# Substitutions in a minibinder against a DUF4352 domain-containing protein

The target was a DUF4352 domain-containing protein from Propionibacteriales.

Target sequence: MARASQAERLAAVQGDLDADLRWSDGLRLEVRDVENAVLEAKGPGAVNGPVTSFTLRLTNGSEVPVDATQVVATLTYGRSDRRLATPVYDDEAADFGTRIAPGRSADARYSFSVPRSGRSAVALTVDLDARHGLATFEGDAG

Starting minibinder: SAEERKEELYRRMRNLVKNLRLAEALGDEEAIDALLEQLKEVIRQAHEVAPDEIDTVMEIFASLAEENYRVLEAAVEALQ

Computed backbone of the complex, before any changes:
Amino acid sequence: MARASQAERLAAVQGDLDADLRWSDGLRLEVRDVENAVLEAKGPGAVNGPVTSFTLRLTNGSEVPVDATQVVATLTYGRSDRRLATPVYDDEAADFGTRIAPGRSADARYSFSVPRSGRSAVALTVDLDARHGLATFEGDAG
Amino acid sequence: SAEERKEELYRRMRNLVKNLRLAEALGDEEAIDALLEQLKEVIRQAHEVAPDEIDTVMEIFASLAEENYRVLEAAVEALQ
Repeated sequence: MARASQAERLAAVQGDLDADLRWSDGLRLEVRDVENAVLEAKGPGAVNGPVTSFTLRLTNGSEVPVDATQVVATLTYGRSDRRLATPVYDDEAADFGTRIAPGRSADARYSFSVPRSGRSAVALTVDLDARHGLATFEGDAG
Repeated sequence: SAEERKEELYRRMRNLVKNLRLAEALGDEEAIDALLEQLKEVIRQAHEVAPDEIDTVMEIFASLAEENYRVLEAAVEALQ
């Protein structure tokens, strides 16, 4: 195993839904928009009911390209009895793309099944890659 | 294209497995059940788009299997 290729993971970052979360290498992540809707989709894996969607912007302020193909987003809700909001894959779902050049930004859109009662206390966690600690946004999604 | 669709489905599989791990950590049985159904459907769709890459699909789940028997069971069920 090449020890140099296993550099320590950068520290996790966290803040409220308005935060501009920054890792020490210059990568930044922010929530650009939060939208609540009710879906009436059909088909295998379709989700019906209230959905909360997040538009995220990842800005590569580092000096190297960032591989964004491995990004994972999870959402939990509830104050004391935390529940997981399952992901929703609709026509507006969007990844950050494959690669973000130094100095560039990309947007992604992630949607989750969130009951209306759960919106007041959500935690959106983004696992960018093995190099970056988790980014967590917490707050009231409306 | 078929290649773009395949890569999208593989990303979804990874995302669903990571979400399943969190649901399990929370003890959220309703979320676990929903995620397993989504995962089986995504595996079926990936197999339909790229039937000659079943080894790749199984390798993705083998790298996760030692930690999650539900993922293995979903993969087996989806590919039958």

All structures and effects on binding described here came from computer prediction, not from laboratory measurement.

## Variant 1: N15G

N15G was predicted to be tolerated, and the starting design remained the current lead. In the binder's first helix, N15 had hydrogen-bonded to the backbone of target A73 and to target Y89. Glycine lost both bonds and only grazed target V72. The contacts do not explain why this cost so little, but the bonds were evidently dispensable in the model.

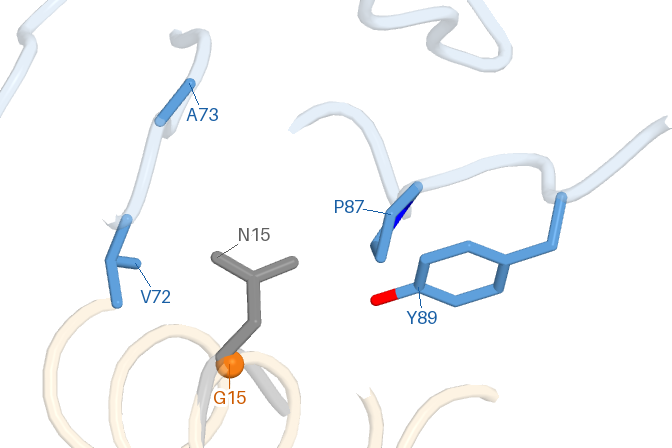
N15G beside target V72, A73, P87 and Y89, with the old side chain gray, the new one orange and target residues blue. In every panel, a dashed line is a polar contact in that particular model; only those that persist from model to model count as bonds in the text.

## Variant 2: N19K

N19K was predicted to diminish binding severely. One helical turn beyond position 15, binder N19 had hydrogen-bonded to the backbone of target A73 while resting against target T74 and P87. With lysine there, the binder could not be placed reliably. A short, neutral amide suits the edge of a strand, and a long, charged side chain probably could not fit the same space or make the same bond.

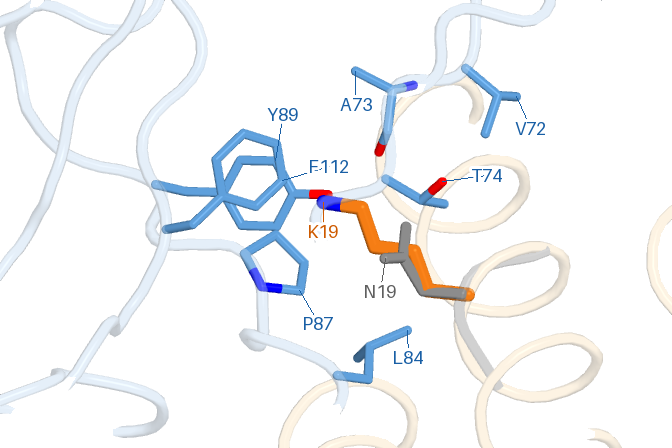
N19K overlaid on the earlier design's pose, with target residues including A73, T74 and P87.

## Variant 3: R11L, R12N and A23E

Together, R11L, R12N and A23E were predicted to be highly damaging. All lay in the first helix, where R11 had formed a salt bridge with target D95, R12 had leaned on target Y89, and A23 had touched target L84. No dependable complex emerged. Losing a charge pair, shortening the side chain beside a tyrosine and placing an acid against a leucine could each have contributed.

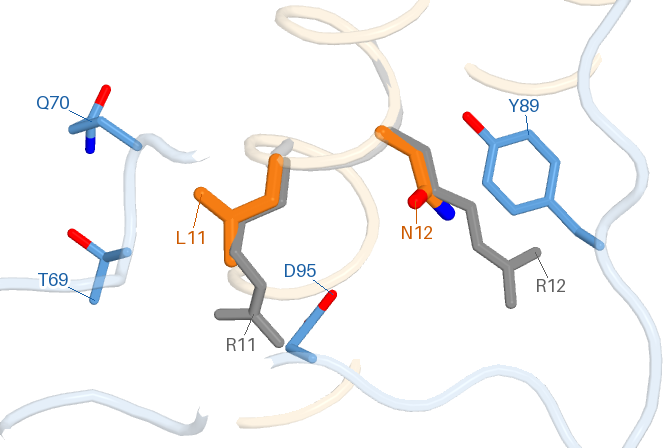
R11L and R12N overlaid on the earlier design's pose, near target T69, Q70, Y89 and D95.

## Variant 4: R12E, R14M and N15Y

The variant carrying R12E, R14M and N15Y was predicted to bind far more weakly. Its position on the target was uncertain, so only the old contacts offered clues. Binder R12 and N15 had both engaged target Y89, whereas R14 had only brushed target Q70. A reversed charge at 12 or a bulky ring at 15 may have disturbed the region around Y89, although neither was tested alone.

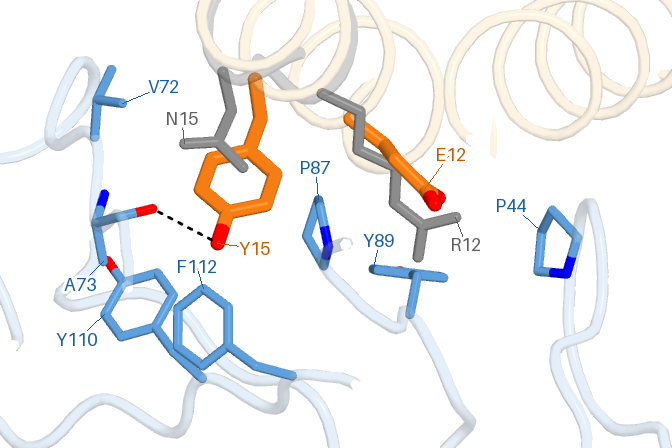
N15Y and R12E, with target residues including V72, A73, P87 and Y89.

## Variant 5: K18I, L26F and A34L

K18I, L26F and A34L in combination were predicted to bind worse than the current lead. Binder I18 lay against target V72 as lysine had, and L34, in the second helix, was as marginal to target T86 as alanine had been. At the end of the first helix, F26 contacted target R83, whereas L26 had contacted target L84.

Nearby, binder A23 lost touch with L84, and binder D28 lost its packing on R83 and its hydrogen bond to the L84 backbone. Binder R11 gained a contact with target G97. The cluster of losses suggests that the phenyl ring disturbed the fit around this target loop, though the other substitutions cannot be excluded.

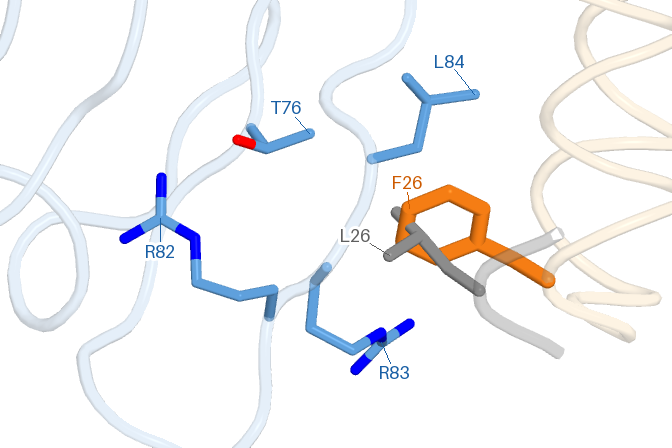
L26F beside target T76, R82, R83 and L84.

## Variant 6: K18E

K18E was predicted to boost binding, and this variant became the current lead. Glutamate in the first helix rested on target V72 just as lysine had, and binder R11 gained a contact with target G97. That contact had also appeared in the unfavorable variant 5, so it is a poor explanation by itself. Both side chains can lay their methylene groups against a valine, which leaves charge as a possible cause: glutamate might have offset nearby positive residues on its own helix, such as R14.

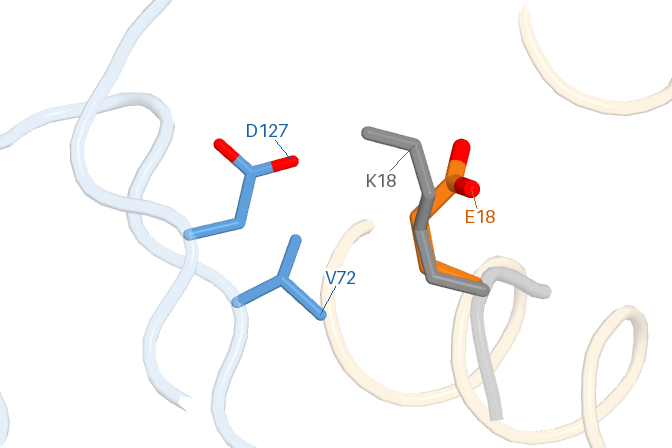
K18E beside target V72 and D127.

## Variant 7: N15R

N15R was predicted to be damaging. Arginine gave up the asparagine's bonds to target A73 and Y89, and instead hydrogen-bonded to the backbone of target V71, lay against V72 and formed a salt bridge with D95. Meanwhile, binder R11 lost the packing against target T69, D95 and G97 that it had in the current lead.

Because glycine had been tolerated at 15, the missing asparagine bonds were unlikely to be the whole cause. More probably, the new arginine competed with R11 around D95. An attractive new contact can come at the expense of an existing one.

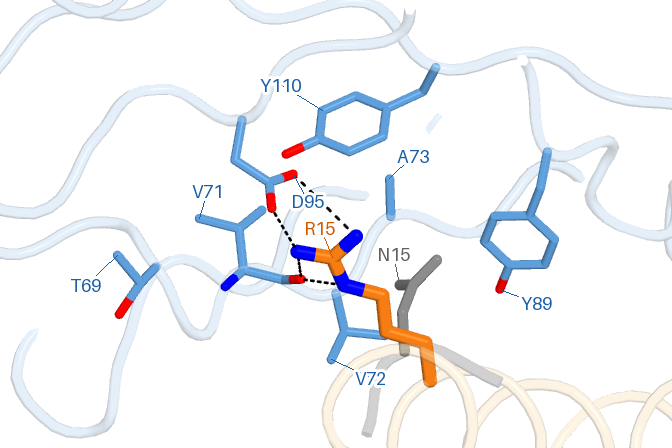
N15R among target residues including V71, V72, A73, Y89 and D95.

## Variant 8: A31R

With A31R, the design was predicted to bind far worse. Binder A31, early in the second helix, had set its methyl group against target L84, and the arginine variant found no convincing docked position. The likely reason is that this close, nonpolar contact left little room for a long, charged side chain, especially one next to the target's positive R83.

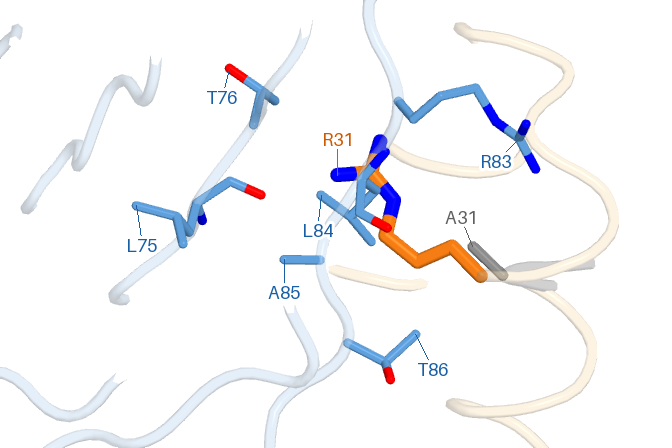
A31R overlaid on the earlier design's pose, with target residues including R83, L84, A85 and T86.

## Variant 9: D33E

D33E was predicted to leave binding essentially unchanged, and it was not kept. Neither acid at this position in the second helix made a lasting contact with the target. Adding a methylene group preserved the charge and apparently mattered little to the interface.

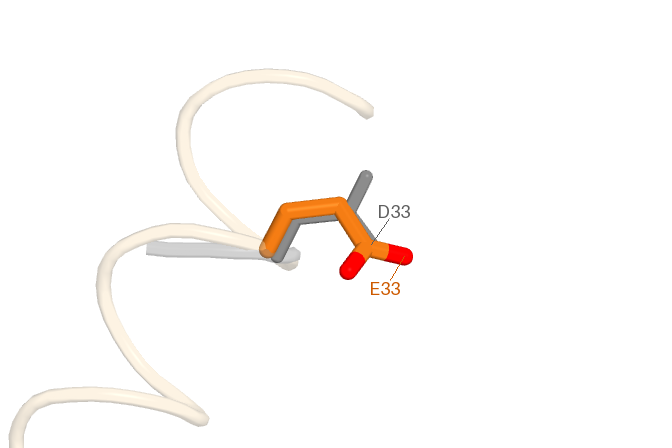
D33E, with no target residue near enough to be drawn.

## Variant 10: D52E

The substitution D52E was predicted to be tolerated, with no gain over the current lead. Position 52 lay in the binder loop before the third helix, and neither aspartate nor glutamate engaged the target consistently. The loop seemed to accommodate either length of acid.

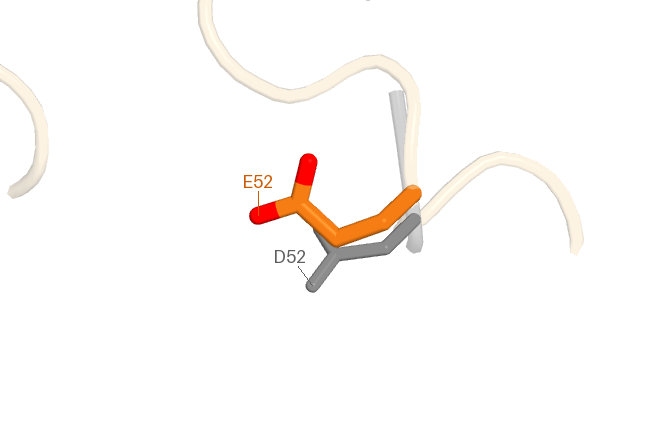
D52E, with no target residue within drawing range.

## Variant 11: I54V

I54V was predicted to bind about as well as the current lead and was set aside. This residue in the third helix had no persistent target contact before or after. Valine kept the branched, hydrophobic character of isoleucine, so the missing carbon presumably had little effect on the fold.

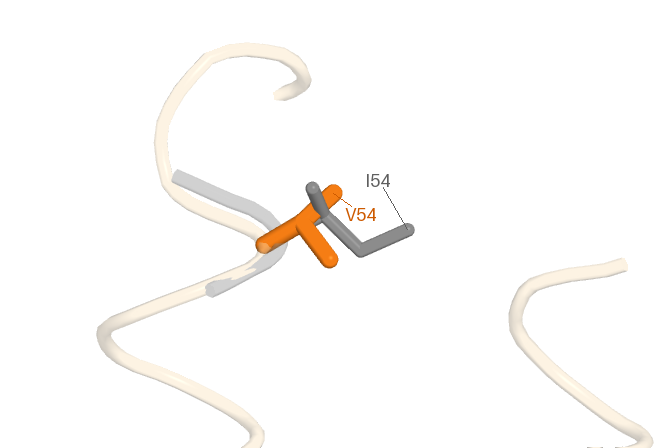
I54V, with no target residue close enough to show.

## Variant 12: R12K, L22E and A31T

Combining R12K, L22E and A31T was predicted to diminish binding sharply. Binder R12 had contacted target Y89, L22 had covered target T74 and L84, and A31 had met L84 from the second helix. The model could not settle on a complex. An acid at 22 and a larger, polar residue at 31 probably suited the target's leucine poorly, but their effects could not be separated from each other or from R12K.

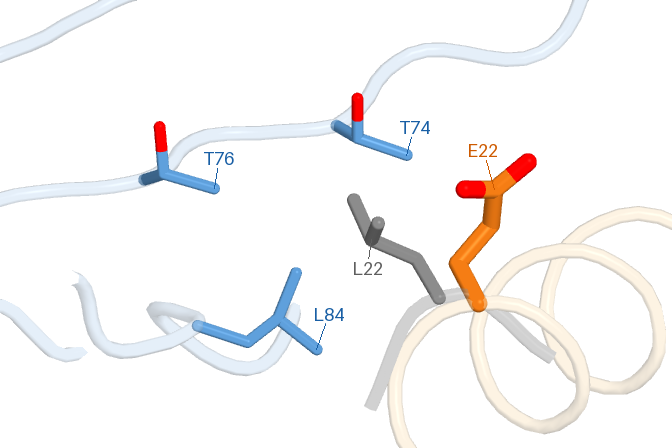
L22E overlaid on the earlier design's pose, beside target T74, T76 and L84.

## Variant 13: A34L

On its own, A34L was predicted to be tolerated, and the current lead stayed in place. Leucine reached from the second helix to pack against target T86, which alanine had scarcely met. There was room for a larger side chain, yet filling it brought no clear predicted benefit. This also made A34L a less likely cause of the setback in variant 5.

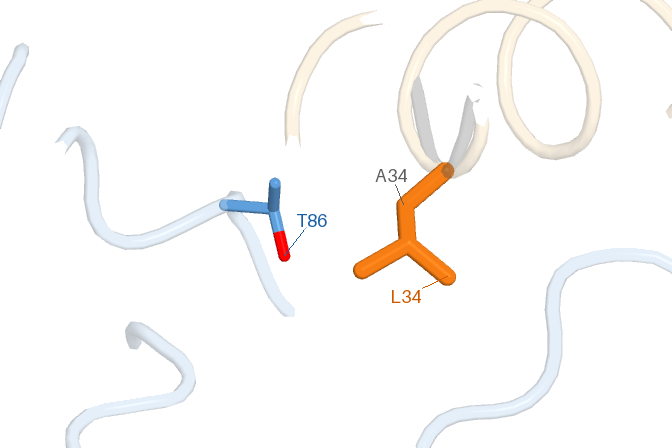
A34L beside target T86.

## Variant 14: N15M, A31F and L35M

N15M, A31F and L35M together were predicted to bind much more weakly. Binder N15 had bonded to target A73 and Y89, A31 had touched target L84, and L35 had rested on target T86 and P87. No reliable binding arrangement was found, even though every new side chain was hydrophobic. Crowding by phenylalanine at 31 would fit the result with arginine there, but the methionines may also have contributed.

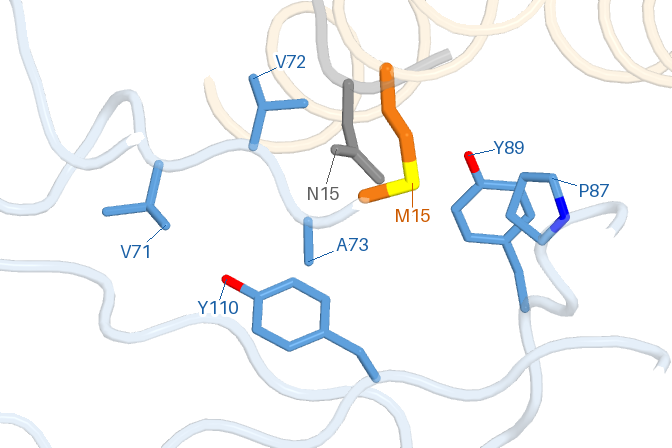
N15M among target residues including V72, A73, P87 and Y89.

## Variant 15: R11L, L22Q and A34L

The set R11L, L22Q and A34L was predicted to be severely damaging. Binder L11 still touched target T69 and D95, but lost the salt bridge to D95 and the contact with G97. Binder Q22 only skimmed target T74 and L84, where leucine had packed, while L34 gained contact with target T86. Binder R14 also lost a hydrogen bond it had made to target Q70 in the current lead.

Since A34L alone had been neutral, the cost probably came from the lost charge pair at 11, the lost nonpolar packing at 22, or both.

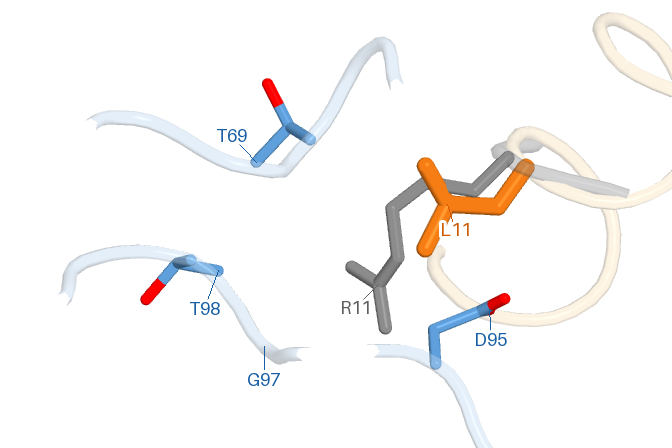
R11L beside target T69, D95, G97 and T98.

## Variant 16: R14M

R14M was predicted to have little effect on binding and was not carried forward. Arginine in the first helix had both touched and hydrogen-bonded to target Q70. Methionine dropped the bond but lay against Q70 and V72, perhaps an even trade. This pointed to R12E or N15Y as the likelier trouble in variant 4.

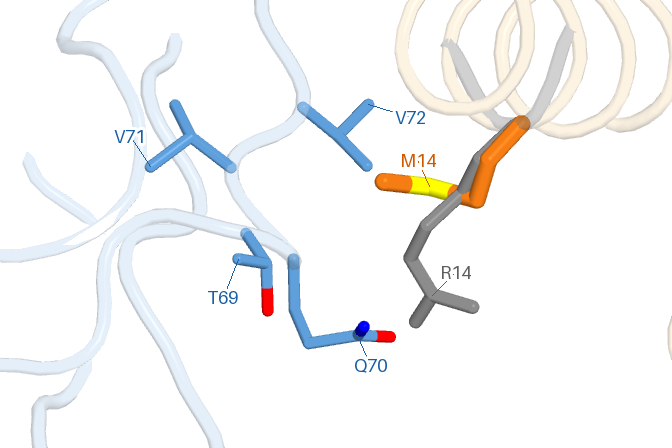
R14M beside target T69, Q70, V71 and V72.

## Variant 17: E7K, R11K and L35F

A variant with E7K, R11K and L35F was predicted to bind much worse. Binder E7 had only grazed target T98, but R11 had paired with target D95 while contacting T69 and G97, and L35 had fitted against target T86 and P87. The new complex was too uncertain to interpret. Lysine retains the charge of arginine without its broad, flat tip, and phenylalanine is bulkier than leucine. Either change may have spoiled the fit, and a role for E7K was not ruled out.

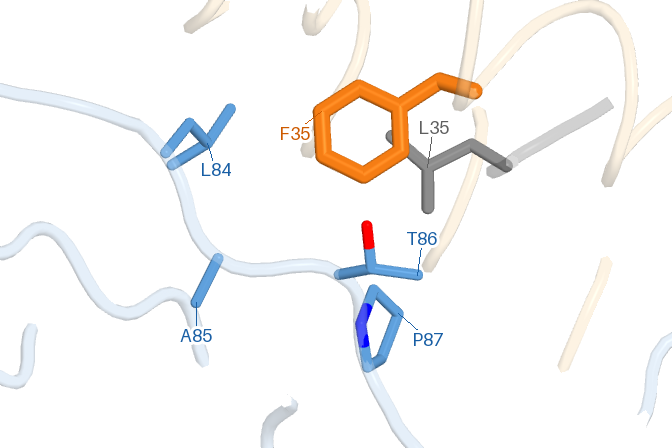
L35F beside target L84, A85, T86 and P87.

## Variant 18: M13A, A34V and E59A

The combination of M13A, A34V and E59A was predicted to bind more tightly and became the current lead, retaining K18E. Binder V34 packed against target T86, which alanine had hardly reached. Positions 13 and 59, in the first and third helices, had no sustained target contact in either form.

Compact valine may have suited the threonine, but leucine had also reached T86 without a gain. The new alanines might instead have acted through the binder's own fold, so no single substitution could be credited.

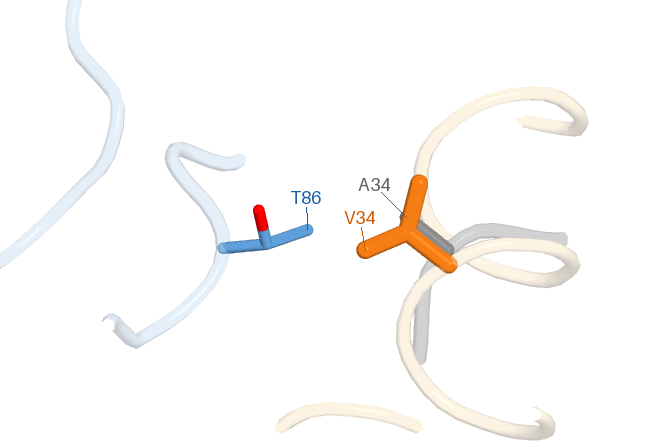
A34V beside target T86.

## Variant 19: I54V

Repeated on the current lead, I54V was again predicted to be tolerated without improving binding, and it was not adopted. Neither side chain in the third helix held a contact with the target, consistent with the earlier neutral result.

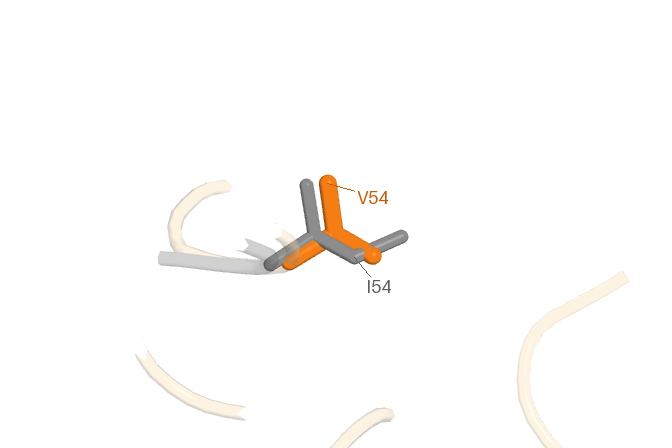
I54V in this variant, with no target residue near enough to appear.

## The final design and what the target favors

The best design overall was variant 18, which carried M13A, K18E, A34V and E59A and was predicted to bind far better than the starting design, with a confidently modelled interface.

Final minibinder: SAEERKEELYRRARNLVENLRLAEALGDEEAIDVLLEQLKEVIRQAHEVAPDEIDTVMAIFASLAEENYRVLEAAVEALQ

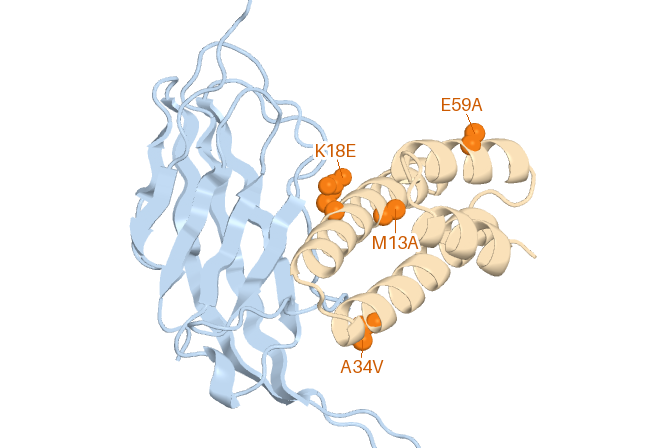
The whole final complex, with the target pale blue, the binder pale orange and the side chains that differ from the start as orange spheres.

The predictions favored an interface carried by the binder's first two helices and their connecting loop. At the target's V72–T74 strand, they favored the short amide of binder N19, bonded to the A73 backbone, and glutamate over lysine at binder position 18. Binder N15 also bonded to A73 and Y89, but glycine could replace it. At target D95, the favored partner was binder R11, although its replacements were tested only in combinations.

Along the target's R83–Y89 loop, the preferred designs kept nonpolar side chains of modest size: binder L22, L26 and a small A31 around target L84, and binder L16, V34 and L35 along T86 and P87. Binder R12 and L16 lay against target Y89. Around this packing, binder D28 and E30 formed salt bridges with target R83, while D28 and Q38 bonded to the backbone of L84 and P87, respectively. These last polar contacts were retained but never tested by substitution.

The predictions argued most directly against lysine at binder position 19 and arginine at 31 or 15. With less certainty, they disfavored polar residues at 22, aromatic rings at 26, 31 or 35, and replacement of R11 or R12. Conservative changes at 33, 52 and 54 made little predicted difference, as did methionine at 14.